Improving a Minibinder Against a Thioredoxin Family Protein

The target is a thioredoxin family protein from a Gammaproteobacteria bacterium, and the chain shown may be only one domain of it. Proteins of this family typically share a compact fold in which a central sheet is flanked by helices. The binder is a minibinder of 86 residues. Every structure and every outcome below is computed; no laboratory affinity measurement supports any of them.

Target sequence: MSRCAPPAGSDAPEVEVLIIGRGEAAERLKKRLNCAAGALGLRLTLEHLRDDVRAAELGARRGPLVLLNGIPIADGAEPVETIQARLHLAHEGEES

Starting binder sequence: QKPAKMDKKLEKKIAKELRKELKKLKKKRKKAGKKGSDIEAHKEALKIARKVMRKESGVDESKFSKADRRRFTYILINIFALIFLN

Here is the predicted structure of the unmutated complex.
Amino acid sequence: MSRCAPPAGSDAPEVEVLIIGRGEAAERLKKRLNCAAGALGLRLTLEHLRDDVRAAELGARRGPLVLLNGIPIADGAEPVETIQARLHLAHEGEES
Amino acid sequence: QKPAKMDKKLEKKIAKELRKELKKLKKKRKKAGKKGSDIEAHKEALKIARKVMRKESGVDESKFSKADRRRFTYILINIFALIFLN
Repeated sequence: MSRCAPPAGSDAPEVEVLIIGRGEAAERLKKRLNCAAGALGLRLTLEHLRDDVRAAELGARRGPLVLLNGIPIADGAEPVETIQARLHLAHEGEES
Repeated sequence: QKPAKMDKKLEKKIAKELRKELKKLKKKRKKAGKKGSDIEAHKEALKIARKVMRKESGVDESKFSKADRRRFTYILINIFALIFLN
């Protein structure tokens, strides 16, 4: 956490992501996601979903899953570099 | 103005061309001694993706619906991961 880039300022673009899942894997994924967001200058807002019905609707089958506006960007095992790439591309691709 | 539409035919053309162009980018970066995936690689990949989308569709990406742009983004992410993150 503290080895990552500082958090983005209050005027930075905000990105809302949904994390689905529980336990240590979900917590590690949150940390990696925050680190990736910091490196990109994005203010990250995390929403954590535990509802089994909603999880099934969103395609969660094994371990944690992270979605940005319905786009999967992580599923629990990826290193920060992978998450950063996916987050960056997903965020920039959404912008119009 | 009406949004452009991304059908399966256009997706296939975009994915094929993206694979070609991103493989070229990977080779260029490897020759330059650069890390496979970093912020600059993402920026270059996105620039390439937008160029490919314009070339194959004939319109700018802003003309597509939000759903179609998300589909395009998903395609880009998957191809980038296959080429740069394996």

The site on the target is mixed in character. Leu40, Ala85, Leu89 and Ala90 on its helices offer nonpolar surface, as do Ile71 and Pro72 on a strand. Around them lie polar and charged groups: Asn69, Thr82, Arg86, His88 and Glu92. The binder covers this surface with two helices. From helix 2, Ile39 packs against the target's Leu40 and His88, His42 packs on Ala85 and His88 and hydrogen-bonds to His88, Leu46 rests on Glu92, and Arg50 hydrogen-bonds to the backbone of Glu92. From helix 3, Arg70, Thr73 and Tyr74 lie along the strand residues, Ile77 and Phe80 meet the helix carrying Arg86 and Leu89, and Leu85 packs on Thr82. This starting design is the first current lead, and each step edits whichever design holds that place.

Step 1. The edit is K43G + T73W. Computed binding goes down sharply, and the starting design remains the current lead. In that lead, the binder's Lys43 on helix 2 only grazes the target's His88, while Thr73 on helix 3 packs on Ile71. The edited binder has no reliably modelled placement, so its new contacts cannot be read. Tryptophan is far larger than threonine and may be too bulky for this spot, but the two edits are not separated.

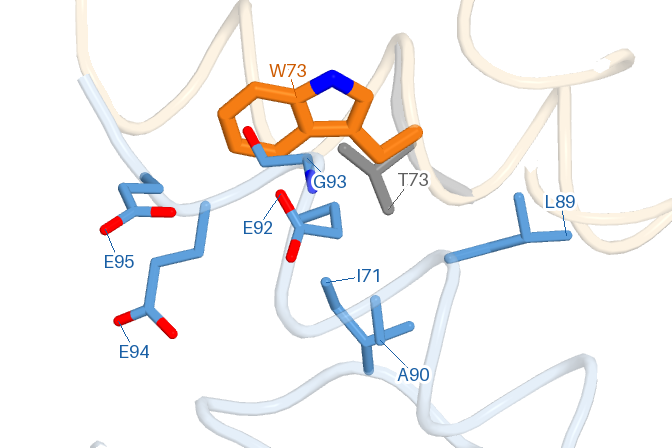
Close-up of T73W laid onto the earlier design's pose, with the old side chain gray, the new one orange and target residues including Ile71, Ala90 and Gly93 blue. Throughout, dashed lines are the polar contacts of just the one model drawn; the discussion ignores those that don't recur across predictions.

Step 2. The edit is H42A, made alone. It is predicted to impair binding, by a plain margin, and the current lead is unchanged. His42 on helix 2 packs on the target's Ala85 and His88 and hydrogen-bonds to His88. Ala42 packs on Ala85 and Leu89 instead. Nearby, the binder's Asp38 gains a hydrogen bond to Thr82, Ile39 reaches Gln84 and Lys43 packs on His88, but Phe80 loses Ala85. Alanine's side chain cannot hydrogen-bond, and that loss probably outweighs the gains here.

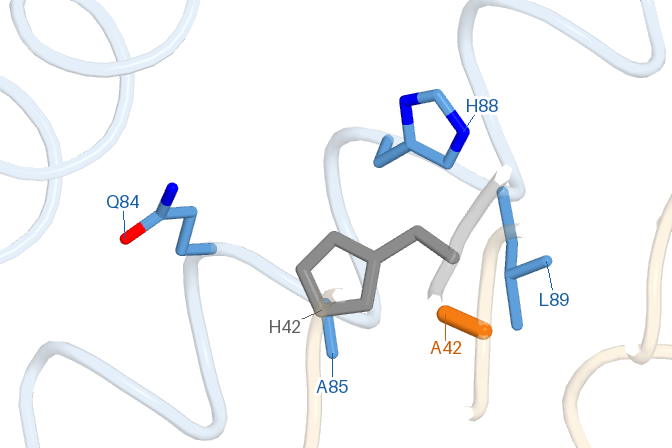
Close-up of H42A beside the target's Gln84, Ala85, His88 and Leu89.

Step 3. The edit is I39K + H42N + T73L + I77L. The modelled interface deteriorates badly, and the starting design is still the current lead. The original side chains span much of the site: Ile39 on Leu40 and His88, His42 on Ala85 and His88, Thr73 on Ile71, and Ile77 on Arg86, Leu89 and Ala90. No trustworthy pose comes back for the edited version. Putting a charged lysine where isoleucine packs on leucine is a likely cost, though four simultaneous edits leave the blame undivided.

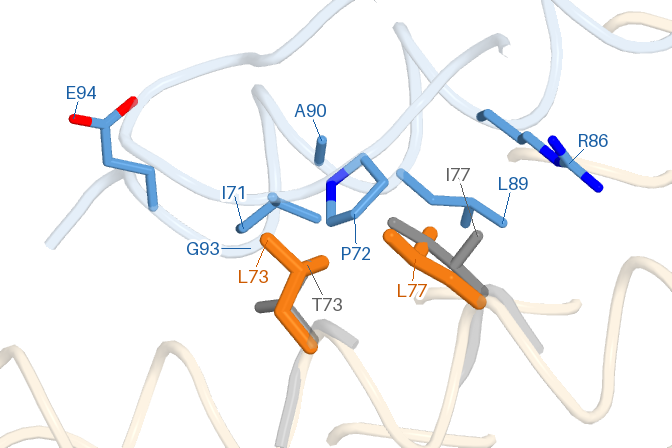
Close-up of I77L and T73L laid onto the earlier design's pose, near the target's Ile71, Arg86, Leu89 and Ala90.

Step 4. The edit is F80N + L85V, both on helix 3. The result is expected to be a much weaker binder, so the current lead stays. Phe80 packs on the target's Ala85 and Leu89, and Leu85 packs on Thr82. With the edits in place, the prediction does not settle on a dependable arrangement. Asparagine is smaller and polar, a poor substitute for an aromatic ring against alanine and leucine, while valine is only a little shorter than leucine. Which edit matters more is not shown.

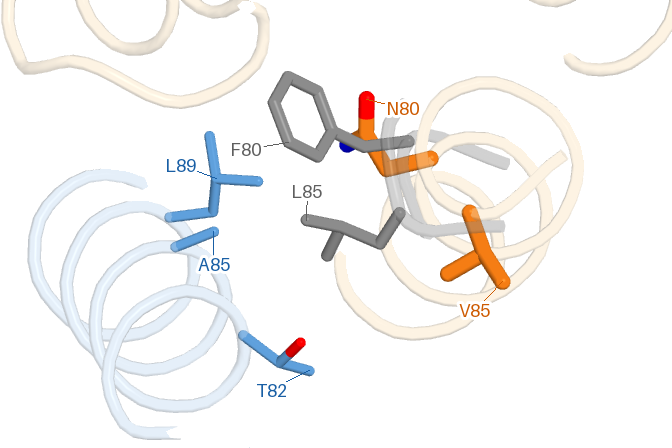
Close-up of F80N and L85V laid onto the earlier design's pose, with the target's Thr82, Ala85 and Leu89.

Step 5. The edit is A81S, a single change on helix 3. Computed binding goes up clearly, and the design carrying Ser81 becomes the current lead. Ala81 had made only slight contact with the target's Arg86; Ser81 hydrogen-bonds to it. The binder's Leu85 also comes to pack on Ala85. The likely reason is simple: serine brings a hydroxyl group that can bond with a charged arginine, which alanine's methyl group cannot do.

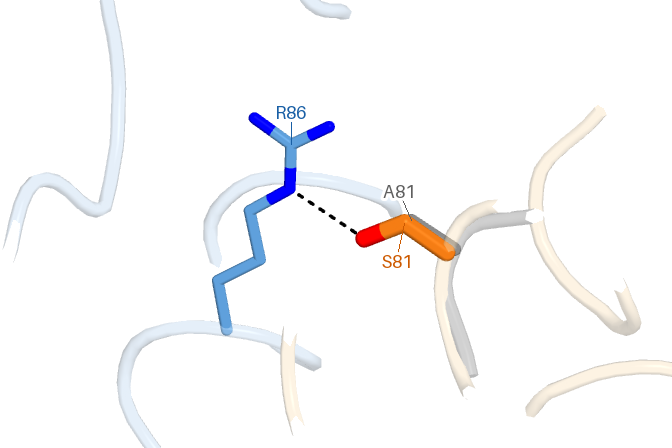
Close-up of A81S next to the target's Arg86.

Step 6. The edit is T73I + Y74H, at neighbouring positions on helix 3. The pair is predicted to improve binding by a clear margin, and both changes are carried into the current lead. Thr73 packed on the target's Ile71; Ile73 keeps that contact and adds Gly93. His74 packs on Ile71 and Pro72, just as Tyr74 did. Isoleucine's larger nonpolar side chain suits this surface and may account for the gain, but the pair was tested together, so histidine's share is unknown.

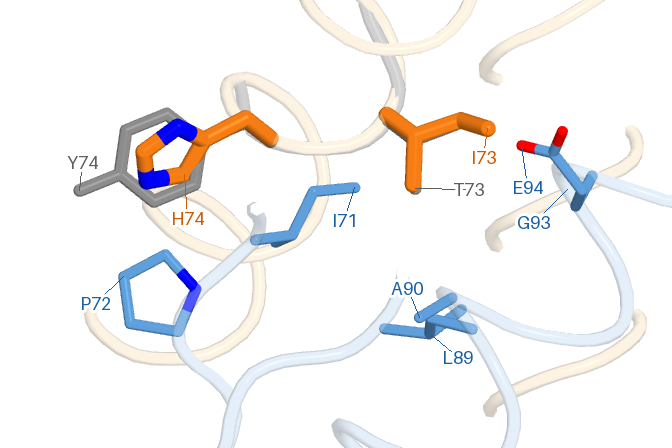
Close-up of T73I and Y74H over the target's Ile71, Pro72 and Gly93.

Step 7. The edit is S37P + L85Y. The modelled interface deteriorates by a large margin, and the current lead from step 6 stands. Ser37, in the loop before helix 2, lies near the target's Ala85 with little real contact. Leu85, on helix 3, packs on Thr82 and Ala85. The model cannot place the edited binder with confidence. Tyrosine is bulkier than leucine and carries a polar hydroxyl, so it may not fit the same space; proline, which stiffens a backbone, could equally be at fault.

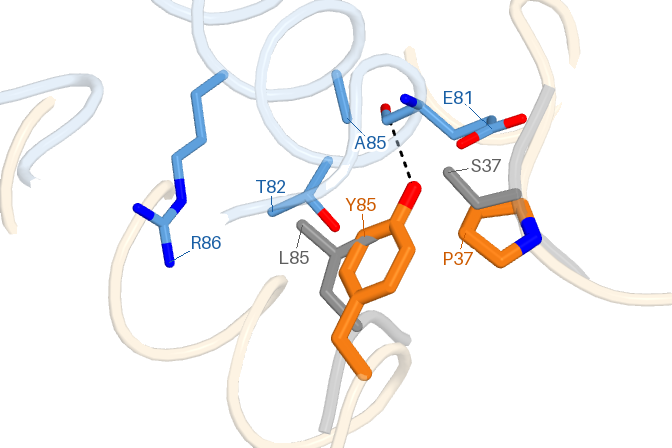
Close-up of L85Y and S37P around the target's Glu81, Thr82, Ala85 and Arg86.

Step 8. The edit is L46A + R70W, one change on each interface helix. It is expected to be a far weaker binder, and the current lead does not move. In that lead, Leu46 packs on the target's Glu92 and Gly93, while Arg70 packs on Asn69 and forms a salt bridge with Glu94. No firm pose emerges after the edits. Tryptophan has no charge with which to keep the salt bridge, a plausible loss, but alanine also gives up much of leucine's packing surface.

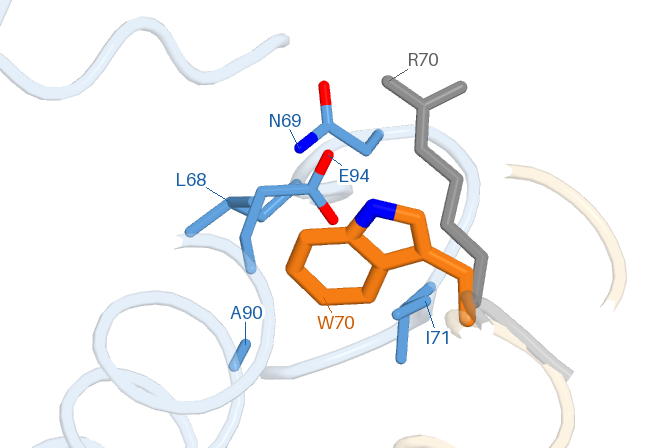
Close-up of R70W laid onto the earlier design's pose, near the target's Asn69, Ile71 and Glu94.

Step 9. The edit is H42A, tried again, this time on the improved lead. Computed binding hardly moves, and the current lead keeps His42. The local exchange repeats step 2: the histidine's contacts with Ala85 and His88, including its hydrogen bond, give way to alanine packing on Ala85 and Leu89. Elsewhere, the binder's Ile73 gains Glu94, Ile39 loses Leu40 and Leu85 loses Ala85. The same edit cost more on the starting design, so its effect depends on its surroundings; the contacts do not say exactly why.

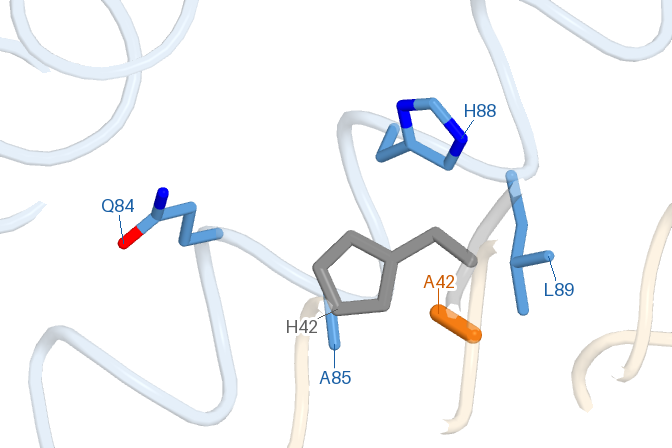
Close-up of H42A in the later design, with the target's Gln84, Ala85, His88 and Leu89.

Step 10. The edit is H42M + I77L. Computed binding falls steeply, and the current lead is retained. His42 packs on the target's Ala85 and His88 with a hydrogen bond to His88, and Ile77 packs on Arg86, Leu89 and Ala90. The edited design lacks a believable pose, which leaves no new contacts to compare. Methionine is nonpolar and cannot stand in for histidine's hydrogen bond, but step 9 shows that losing this bond need not be costly. The cause therefore stays open.

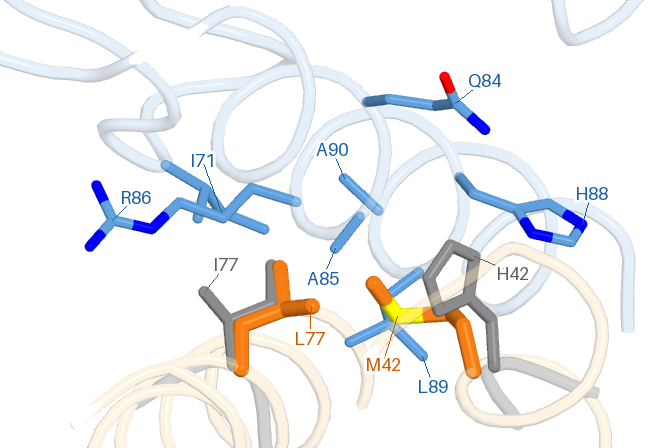
Close-up of I77L and H42M laid onto the earlier design's pose, among the target's Ala85, Arg86, His88 and Leu89.

Step 11. The edit is I14L + D38S + H42A + E61V. The modelled interface improves plainly, and all four changes enter the current lead. Ala42 again trades His88 for Leu89 while keeping Ala85. Ser38 lightly touches the target's Glu81 and Ala85, where Asp38 had no lasting contact. Position 14, on helix 1, has no steady contact before or after, and Val61, in a loop, gives up a faint touch on Ser96. Leu85 loses Ala85. Removing aspartate's negative charge near Glu81 may help, but the contacts do not really explain the gain, and no single edit can claim it.

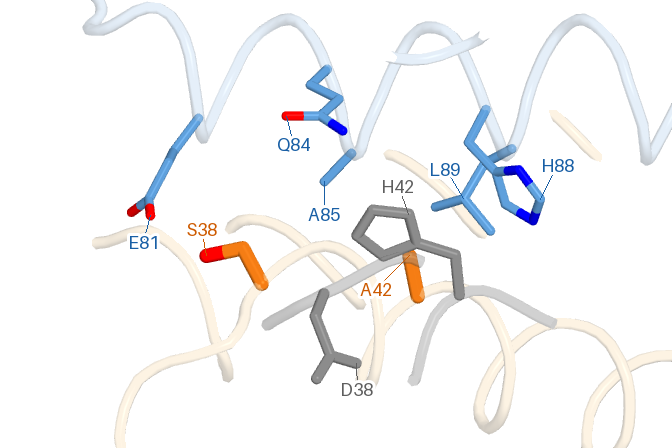
Close-up of H42A and D38S near the target's Glu81, Ala85, His88 and Leu89.

Step 12. The edit is S38D + A42V + L76F + F80E. It is predicted to impair binding severely, and the current lead holds. Here the binder is modelled in a different pose. Asp38 hydrogen-bonds through its own backbone to the target's Arg62, Val42 packs on Leu58 and Arg62, and Glu80 forms a salt bridge with Arg62. Phe76 finds no steady partner. Phe80 had packed on Leu89, a nonpolar neighbour that suits an aromatic ring better than a negative charge. Glutamate's attraction to Arg62 may favor the shift, though the four edits cannot be told apart.

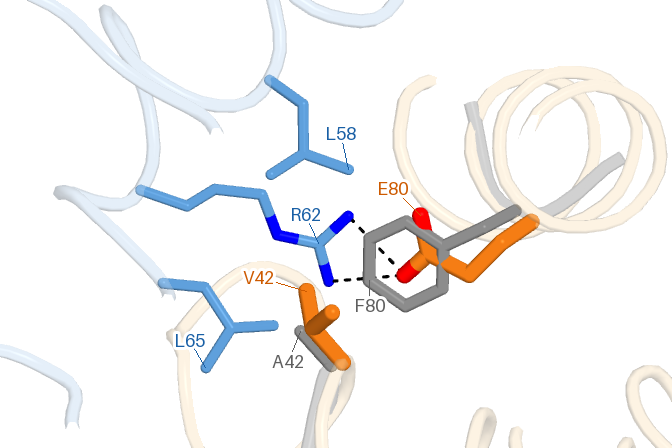
Close-up of A42V and F80E with the old binder laid onto the new pose, near the target's Leu58, Arg62 and Leu65.

Step 13. The edit is K43I + L85R. Computed binding drops by a wide margin, leaving the current lead as it was. Ile43 still packs on the target's His88, as Lys43 does. The larger change is on helix 3: Leu85 packs on Thr82 and Arg86, whereas Arg85 has no steady contact with the target. Ile77 also loses Arg86. Two positive charges repel, so arginine is probably unwelcome beside Arg86, but the edits were made together.

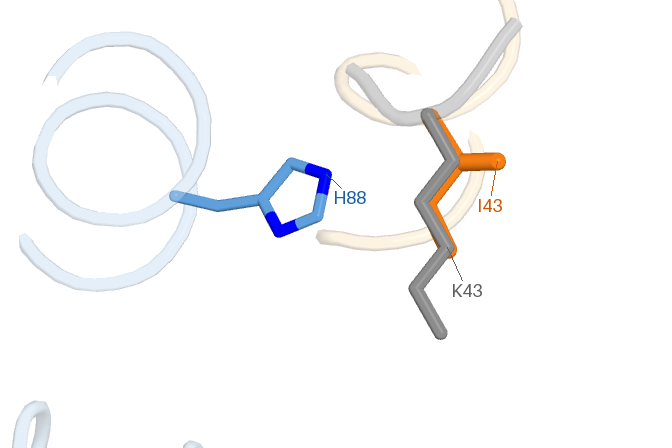
Close-up of K43I against the target's His88.

Step 14. The edit is S38N + I73L + H74R + I77L. The outcome is a much weaker predicted binder, and the current lead is kept. Leu73 holds the target's Ile71 and Gly93 and adds Ala90 and Glu94. Against that, Arg74 keeps Pro72 but loses Ile71, Leu77 keeps Arg86 and Leu89 but loses Ala90, and Asn38 retains only a light touch on Ala85. Arg50 also loses its hydrogen bond to the backbone of Glu92. Charged arginine is a weaker match than histidine for Ile71, one possible cost among several.

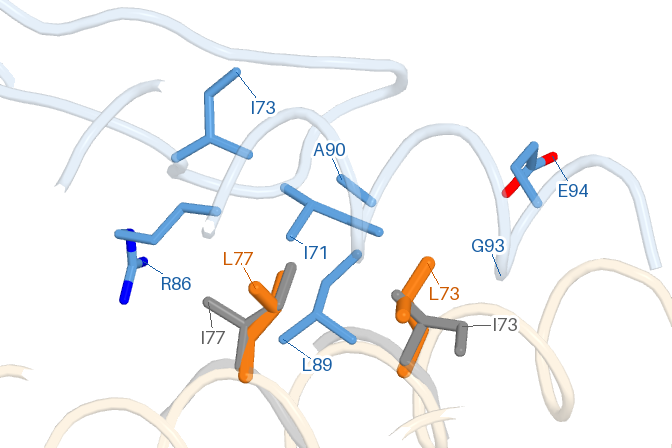
Close-up of I77L and I73L near the target's Ile71, Arg86, Leu89, Ala90 and Gly93.

Step 15. The edit is A42N, alone. Computed binding goes down plainly, and Ala42 stays in the current lead. On paper, asparagine gains much: its side chain hydrogen-bonds to the backbone of the target's Ala85, and it also bonds to His88 and packs on His88 and Leu89. Around it, Leu46 gains Leu89 but loses Gly93, Leu85 gains Ala85, Lys43 loses His88, and Arg50 loses its bond to the backbone of Glu92. A polar side chain beside Leu89 is a mixed fit, and the new bonds apparently do not repay the contacts lost.

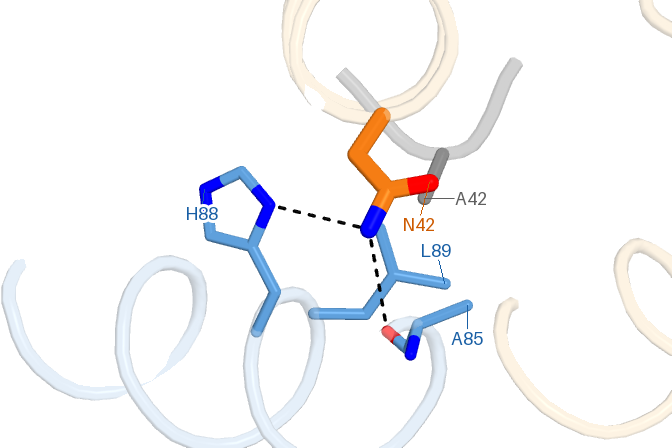
Close-up of A42N with the target's Ala85, His88 and Leu89.

Step 16. The edit is I73L, now isolated. The predicted strength is practically unchanged, and the current lead keeps Ile73. Isoleucine packs on the target's Ile71 and Gly93; leucine packs on Gly93 and Glu94. The two side chains are equally nonpolar and alike in size, which probably explains the small effect. This also makes I73L an unlikely sole cause of the large drop in step 14.

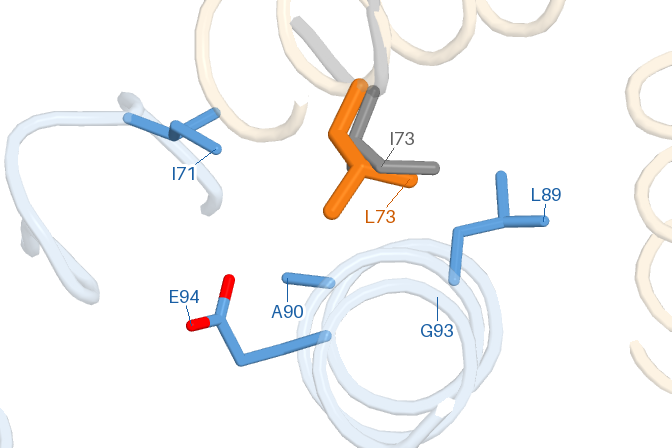
Close-up of I73L near the target's Ile71, Ala90, Gly93 and Glu94.

Step 17. The edit is G36S, in the loop before helix 2. The modelled interface neither gains nor loses noticeably, and Gly36 remains. Glycine only brushes the target's Glu81, and serine makes no steady contact at all. With so little interaction on either side of the edit, a small effect is what one would expect.

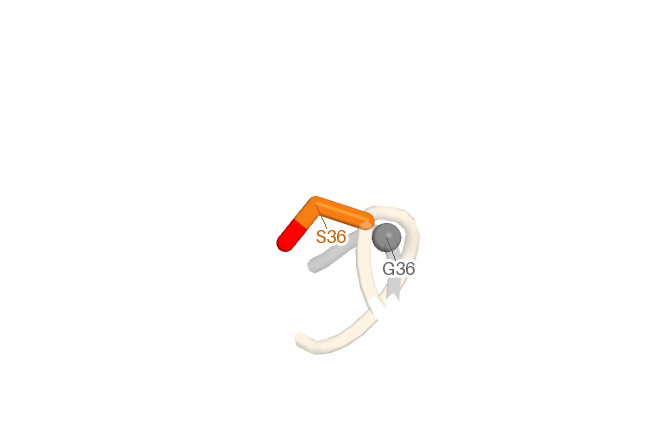
Close-up of G36S, where no target residue is close enough to be drawn.

The best design overall is the lead set in step 11. It differs from the start by I14L, D38S, H42A, E61V, T73I, Y74H and A81S, and it is predicted to be a far stronger binder than the starting design.

Final binder sequence: QKPAKMDKKLEKKLAKELRKELKKLKKKRKKAGKKGSSIEAAKEALKIARKVMRKESGVDVSKFSKADRRRFIHILINIFSLIFLN

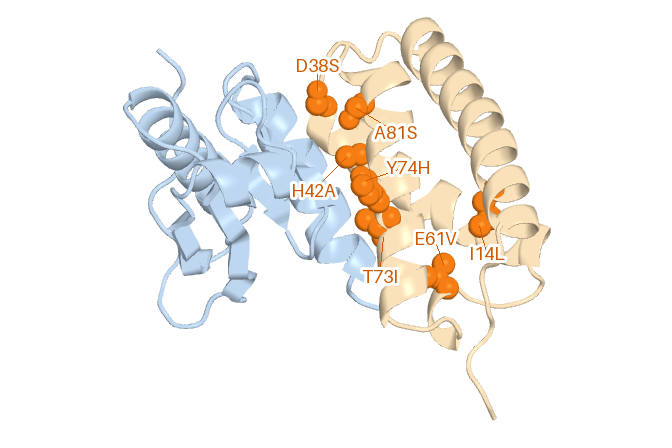
The whole final complex, with the target pale blue, the binder pale orange and the side chains that differ from the start shown as orange spheres.

What this target wants from a binder, as far as the predictions go, is a nonpolar core with a few well-placed polar partners.

The core lies mainly on helix 3. Position 73 favors a mid-sized nonpolar side chain: isoleucine and leucine score alike when compared directly, while tryptophan appears only in a pair that fails badly. Position 77 holds isoleucine against the target's Arg86, Leu89 and Ala90; leucine there accompanies large drops three times, but never alone. Phe80 faces Leu89, and both asparagine and glutamate arrive with large losses. Leu85 packs on Thr82 and Arg86, and valine, tyrosine and arginine all appear in failing combinations. On helix 2, Ile39 and Leu46 supply further packing, and the sets containing lysine or alanine at those respective positions do poorly.

The polar partners are specific. Ser81, bonding to Arg86, has the clearest support because it was tested alone. Arg70 pairs with Glu94 and Asn69, and Arg50 bonds to the backbone of Glu92, so the predictions favor keeping both positive charges. His74 serves well on Ile71 and Pro72.

Position 42 teaches caution. Alanine is costly in the starting design, neutral in a later one and part of the best one, while asparagine makes more hydrogen bonds yet is predicted to bind less well. Judge an edit by the whole interface, not by the bonds it adds.

Above all, the predictions favor avoiding charge where the binder meets nonpolar surface, avoiding a positive charge at position 85 beside Arg86, and avoiding abrupt changes of size in the packed core. Where edits were made only in groups, these remain reasonable suspicions, not settled rules.